Q: The target is the Tfp pilus assembly protein PilF from Mucilaginibacter lappiensis: MFNNDSTTNIQNIKNDVESGQYDYNKGTQQMNSRNFPEAEKHFLEALKYKDHLSKETYVNTLVNLGICCVNQEKPDQAKEYWQQAADLGDKDAANNLKVLNERLKHK

The starting design is a 64-residue minibinder: NFEERRRERAARRRELRREFRRKFAAAKSDGEREDAKFDYVMEIAILDRQESADIAQELLERLR

Co-folded model of the target and the binder:
Amino acid sequence: MFNNDSTTNIQNIKNDVESGQYDYNKGTQQMNSRNFPEAEKHFLEALKYKDHLSKETYVNTLVNLGICCVNQEKPDQAKEYWQQAADLGDKDAANNLKVLNERLKHK
Amino acid sequence: NFEERRRERAARRRELRREFRRKFAAAKSDGEREDAKFDYVMEIAILDRQESADIAQELLERLR
Repeated sequence: MFNNDSTTNIQNIKNDVESGQYDYNKGTQQMNSRNFPEAEKHFLEALKYKDHLSKETYVNTLVNLGICCVNQEKPDQAKEYWQQAADLGDKDAANNLKVLNERLKHK
Repeated sequence: NFEERRRERAARRRELRREFRRKFAAAKSDGEREDAKFDYVMEIAILDRQESADIAQELLERLR
């Protein structure tokens, strides 16, 4: 049946927008407290709603995920996130990626 | 308050620069120099994110 109600579809879209922003905000709070594993968890949840995030929030989520990853000894994952943010024009991500790549040359 | 937090972050940035300079000067290999640069850049990145969040919150409070 019975779940093709247009009101229900609109409510689901509104919930997705709110959930994406909620998890982004929680991730930011955790990262600012330097709780990187918990911050990563929330940023990954926010990415599930990427089609409902503004471009700015989506790019910031990628940059912040990279920061969380390097602080958890996961540099390859950080490179992937920062590359994506840099491809979208984020200059902080491009610089972070450059510095990480230079460090990895000497490992 | 906002102004105090701003001053504290500025002081922390100066401390990070001094720490970076000490580590870079004491480094005995290219790997150690790149580690010092990386550590410095990552600590600055965290401060930049804290500052951005603090500024955004302050702007919202001033619009009330």

How does it sit?

A: Its second helix lies across the target. Binder F38, V41, M42 and I46 cover a largely hydrophobic stretch including target F36, I67, V70, W82, V99 and L100. Binder D35, E43 and R49 form salt bridges, notably with target R103, R34 and D92, respectively. All structures and binding effects here are a model's predictions, not measurements.

Q: Does combining D30E, E34K, I46S and Q50N improve predicted binding, or is it a liability?

A: It's a predicted liability. Binder I46 rests against target F36 and I67, and a small, polar serine plausibly leaves them uncovered. The variant has no reliable placement, though, so its contacts and the responsible mutation are unknown.

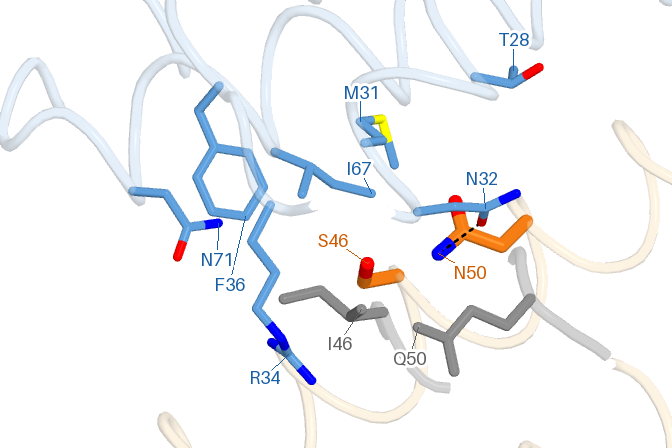
I46S and Q50N near target N32, F36 and I67, with old side chains gray, new ones orange and target residues blue. The close-ups each come from a single predicted structure, whose polar contacts are dashed; the text follows the consensus of the predictions, so the two can differ.

Q: Rate D30E, E34I, K37F and Q50E together: helps, hurts, or neutral?

A: Hurts, by prediction. Isoleucine removes the binder's negative charge beside target E102, while glutamate puts one where Q50 meets target N32. The model cannot settle on a complex, so contacts offer no explanation.

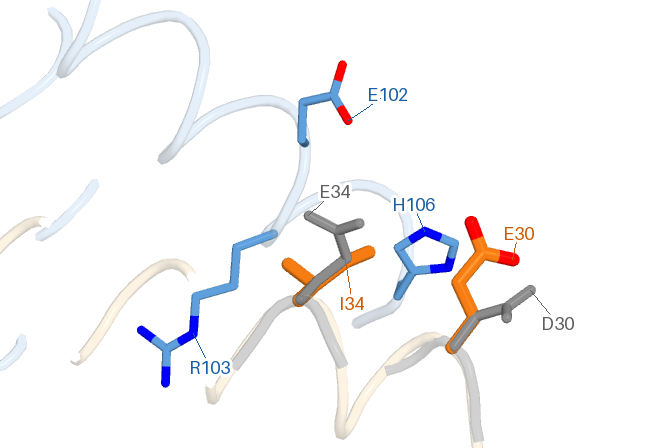
E34I and D30E, laid onto the earlier pose, near target E102, R103 and H106.

Q: Is E34A with L60R expected to be affinity-enhancing or affinity-reducing?

A: Expected to be strongly enhancing, and it becomes the baseline. Binder E34 touches target H106 but sits near the like-charged E102. Alanine fits against E102, presumably without that repulsion. Binder position 60 has no lasting target contact either way, so E34A is the likelier cause, though it isn't tested alone.

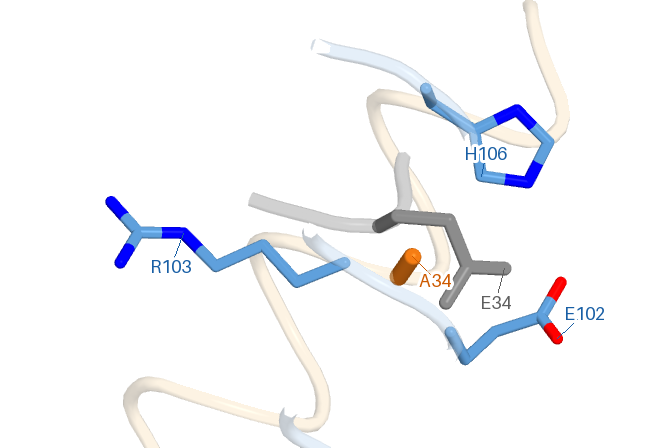
E34A beside target E102, R103 and H106.

Q: Is K37L, V41F, I46Y and R49K a variant I'd regret ordering, binding-wise?

A: Probably; predicted binding gets much worse, with no dependable pose. In the baseline, binder K37 and V41 touch target V99, and the aromatics at 41 and 46 may crowd the interface. Lysine may also fail to reproduce R49's links to target N60, N64 and D92.

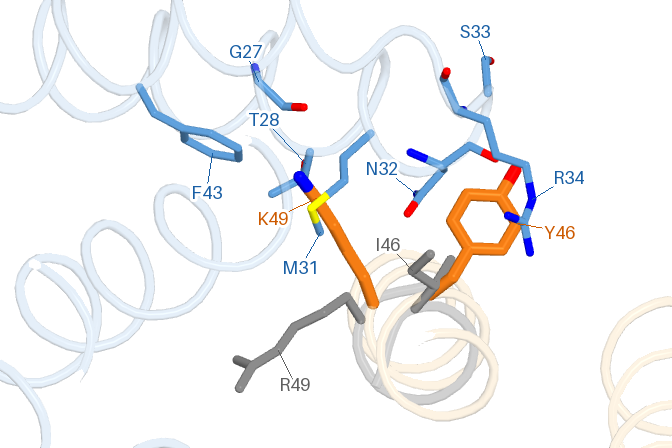
R49K and I46Y, laid onto the earlier pose, near target T28, M31, N32 and R34.

Q: Does Q50V with A53V improve predicted binding, or is it a liability?

A: It improves predicted binding, and both mutations join the baseline. Binder position 50 gives up a hydrogen bond to the backbone of target N32 but still lies against that residue. At 53, alanine only grazes the target, whereas valine reaches its Y24, N25 and T28. The added packing seems to outweigh that bond and binder M42's lost contact with target V70.

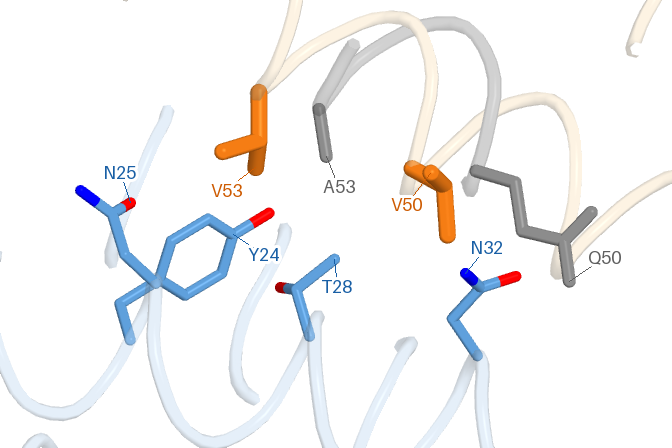
A53V and Q50V near target Y24, N25, T28 and N32.

Q: Rate K37F, V41T, R49Q and V50L: helps, hurts, or neutral?

A: The prediction is that it hurts. Binder F37 and L50 keep their predecessors' partners, but T41 only brushes target V99. Q49 hydrogen-bonds to target Y24 instead of N60 and cannot form a salt bridge with D92. Those losses may explain the drop, which comes despite a new bridge from binder R60 to target D16.

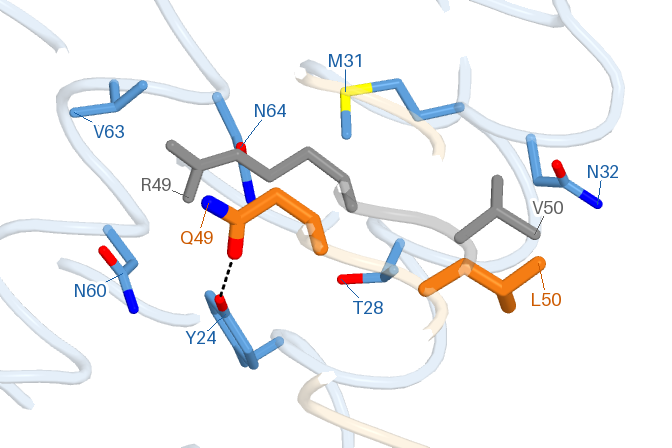
R49Q and V50L near target Y24, N32, N60 and N64.

Q: Are E43P, A45F, V50L and V53I together expected to enhance or reduce affinity?

A: Expected to reduce it sharply. Binder F45 gains contacts with target V63, I67, D92 and N96, but proline removes the salt bridge to target R34 and probably distorts the helix. Binder L50 and I53 shift toward target M31, and I46 loses target F36 and R34, suggesting a displaced helix.

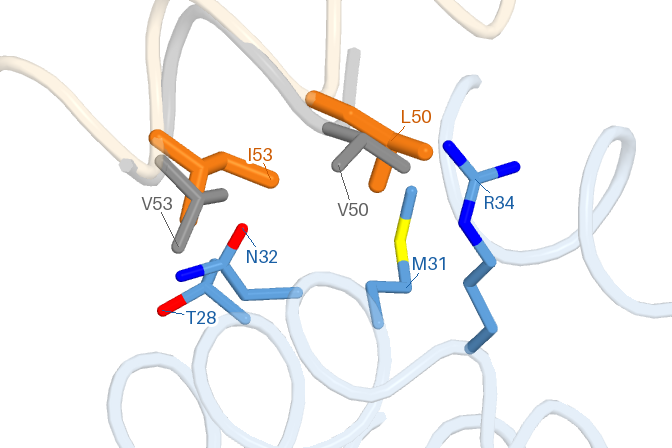
V53I and V50L, with the old binder laid onto the new pose, near target T28, M31, N32 and R34.

Q: Would I regret ordering A25D with V50Q?

A: Probably; predicted binding gets worse. Binder position 25, on the first helix, stays clear of the target. Q50 regains its hydrogen bond to the backbone of target N32, but binder R49 loses its bridge to target D92. That hydrogen bond appears to be worth little.

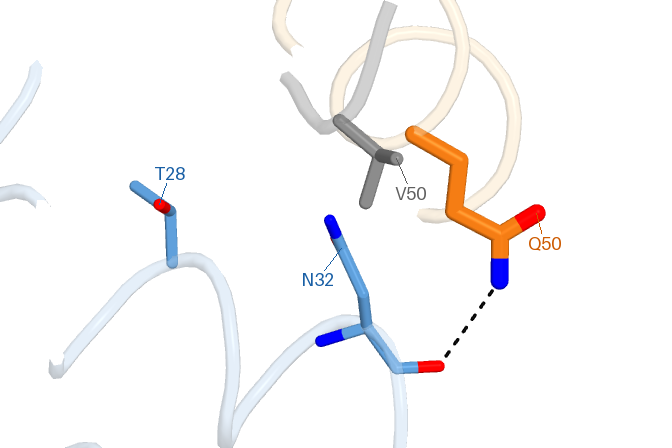
V50Q near target T28 and N32.

Q: Does A34K with I46V improve binding, or is it a liability?

A: It's predicted to be a serious liability. Binder K34 adds target H106 to its E102 contact. But where I46 touches target M31, R34, F36 and I67, valine, one carbon smaller, keeps only F36. An underfilled patch is a plausible cause, though the lysine may contribute.

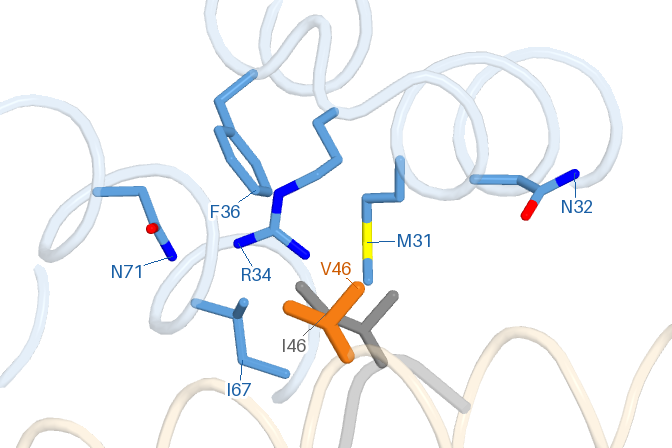
I46V near target M31, R34, F36 and I67.

Q: Rate I46Q with Q57Y: helps, hurts, or neutral?

A: Hurts badly, in the model. Binder Q46 trades isoleucine's packing for a hydrogen bond to the backbone of target M31, likely a poor exchange on a hydrophobic patch. Y57 loses a faint contact with target N25, and binder R49 loses its bridge to target D92.

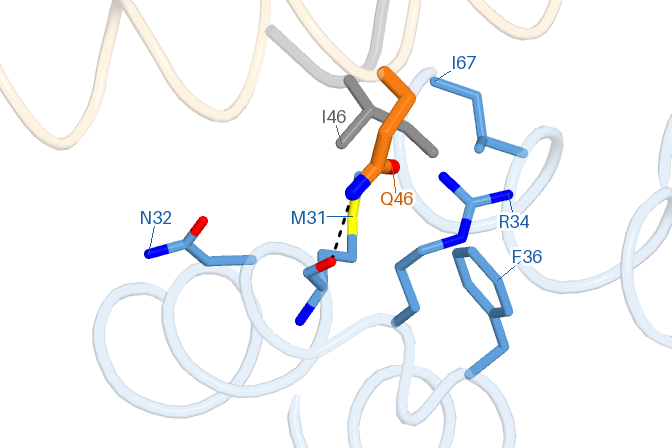
I46Q near target M31, F36 and I67.

Q: Is the set D35T, F38I, E43D and R49E expected to enhance or reduce affinity?

A: Expected to reduce it greatly. Binder D43 keeps the bridge to target R34, but T35 loses the one to R103, and I38 falls short of target V70. E49 reverses the charge that pairs with target D92 and hydrogen-bonds to Y24 instead. Several anchors suffer at once, so none can be singled out.

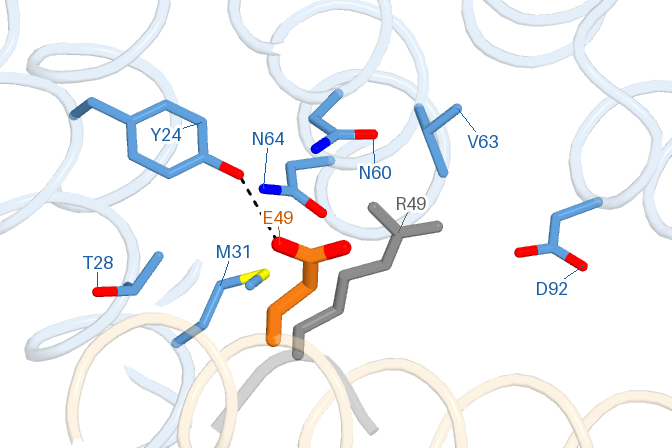
R49E near target Y24, N60, N64 and D92.

Q: Would I regret ordering A34K with E43D?

A: Probably; predicted binding gets much worse. Yet binder K34 gains a salt bridge with target E102, and D43 keeps the one with target R34. Elsewhere, binder V41 loses target V99 and I46 loses target R34. Perhaps the longer lysine or shorter aspartate unsettles the helix, but the contacts explain little of so large a drop.

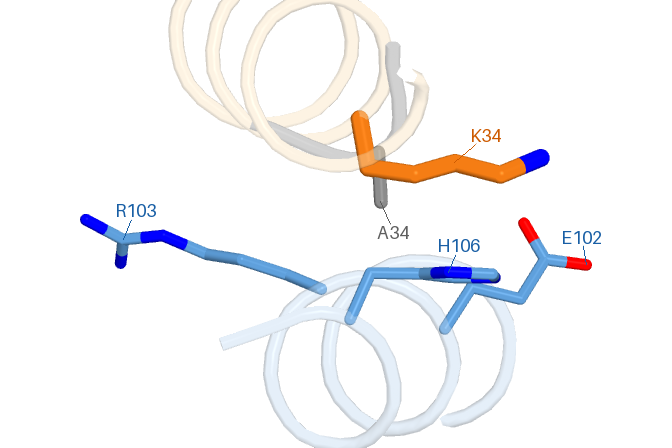
A34K beside target E102, R103 and H106.

Q: Do R18A, K23R, M42I and A45D improve binding, or are they a liability?

A: They improve predicted binding, and all enter the baseline. Binder positions 18 and 23 lie away from the interface, and I42 keeps methionine's contacts with target W82 and N96. Where A45 only skims target I67, aspartate rests against it and hydrogen-bonds to N96. That may offset the like charge of nearby target D92 and some packing lost by binder I46 and R49, but no mutation is isolated.

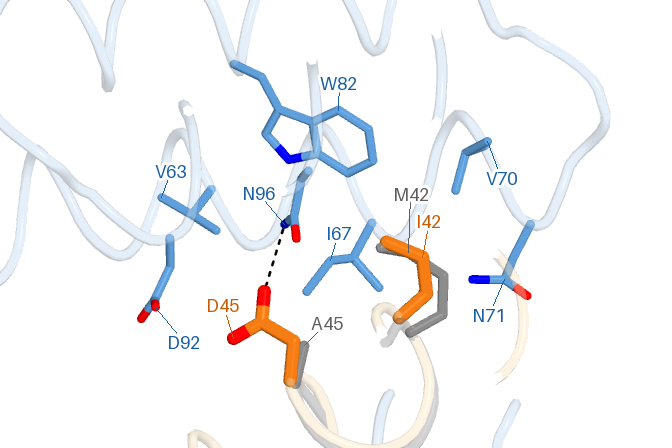
M42I and A45D near target I67, W82, D92 and N96.

Q: Rate F38D with D45W: helps, hurts, or neutral?

A: Hurts severely, by prediction, leaving no trustworthy pose. Binder F38 nestles among target V70, V99, L100 and R103, a largely hydrophobic site where burying a charge should be costly. Tryptophan may be too bulky at 45, and it replaces the side chain bonded to target N96.

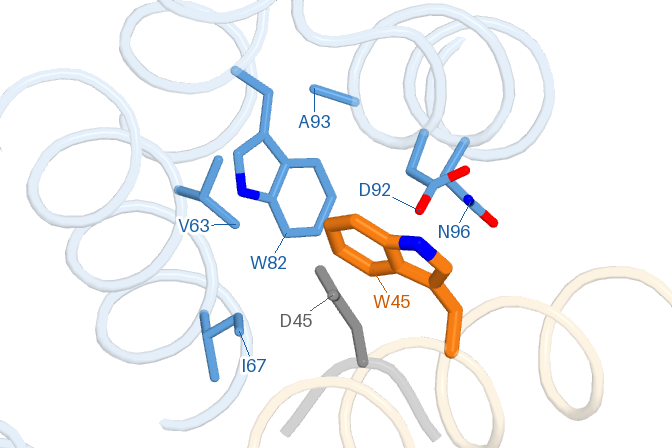
D45W near target V63, I67, D92 and N96.

Q: Is F38E with V53N expected to enhance or reduce affinity?

A: Expected to be strongly reducing, and the binder's placement becomes uncertain. Glutamate again offers charge to the hydrophobic site, and nearby target R103 apparently cannot rescue it. Asparagine also replaces the valine lying against target T28, so the blame may be shared.

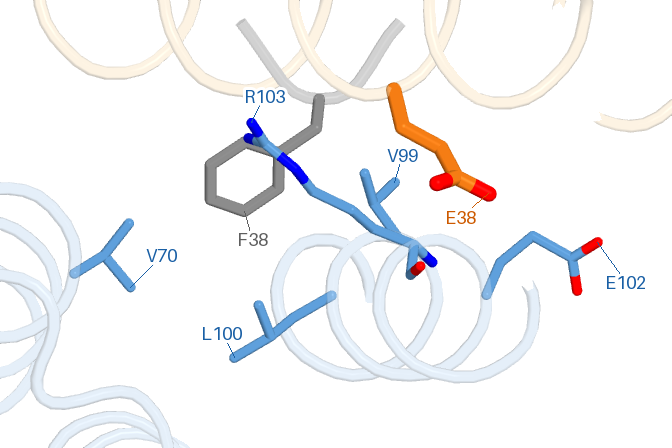
F38E near target V70, V99, L100 and R103.

Q: Would I regret ordering D35L, F38L, R49Q and V50A?

A: Probably; predicted binding falls steeply. Binder L35 touches target R103 without a salt bridge, L38 misses target V70, and A50 still meets target N32. Q49 bonds to target Y24 but forfeits arginine's bridges to D90 and D92. A new bridge from binder K37 to target E102 does not appear to compensate.

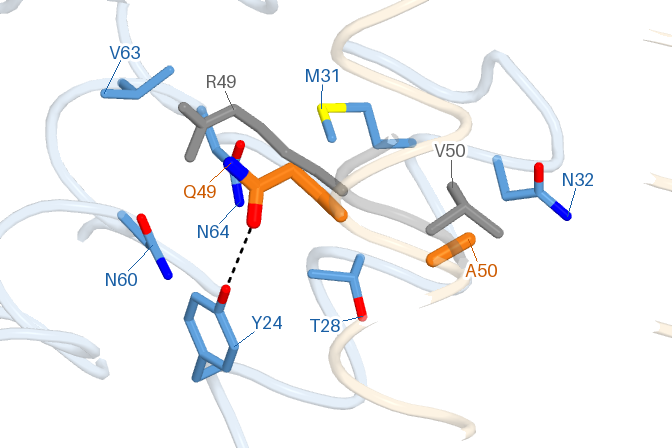
R49Q and V50A near target Y24, N32, N60 and N64.

Q: Does D45K with V50Q improve binding, or is it a liability?

A: It's a major predicted liability. Binder K45 forms a salt bridge with target D92 but gives up I67 and the hydrogen bond to N96. Q50 regains its bond to target N32, while binder I42 and V53 lose target N96 and T28, respectively. Fit may matter more here than charge pairing.

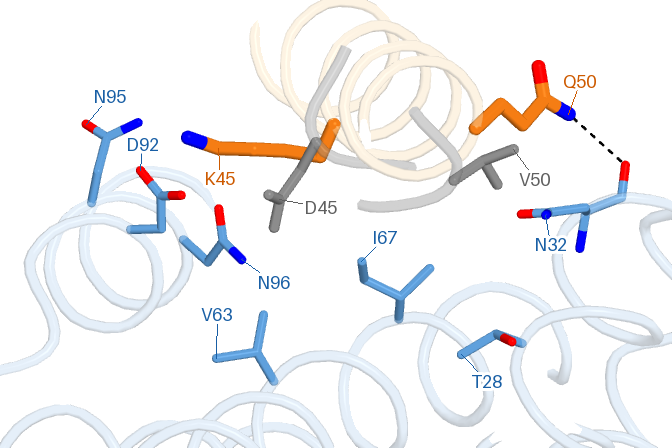
D45K and V50Q near target N32, I67, D92 and N96.

Q: Which design is best overall?

A: The one carrying R18A, K23R, E34A, M42I, A45D, Q50V, A53V and L60R. It has a confidently modelled interface and is predicted to bind far better than the start: NFEERRRERAARRRELRAEFRRRFAAAKSDGERADAKFDYVIEIDILDRVESVDIAQELRERLR

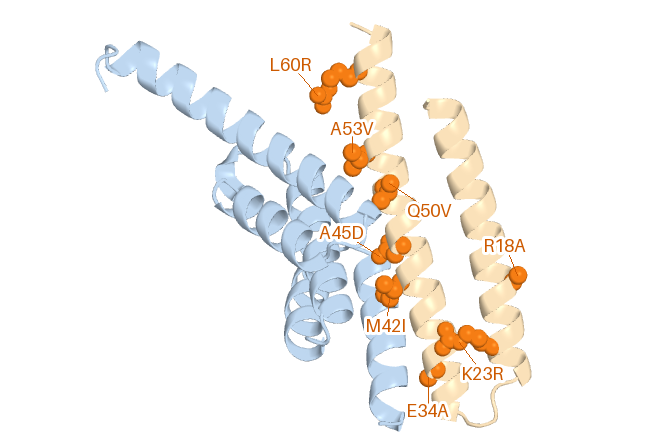
The final complex, with the target pale blue, the binder pale orange and side chains that differ from the start as orange spheres.

Q: What does this target want from a binder?

A: The predictions favor a helix with a well-fitted hydrophobic face, though mutations came in groups, so each preference is an inference. That means binder F38 against target V70, V99 and L100, V41 against V99, I42 against W82, and I46 against F36 and I67, with valines at 50 and 53 meeting target N32 and T28.

Around that face, they favor binder D35 paired with target R103, E43 with R34, and R49 with D90, D92 and N60. Binder position 34 does best as a small alanine beside target E102, and 45 as an aspartate bonded to target N96.

They disfavor charged or smaller residues at binder position 38, replacing I46 or R49, large aromatics at 41 or 45, and proline within the helix. A new salt bridge or hydrogen bond is seldom predicted to pay when packing is lost alongside it.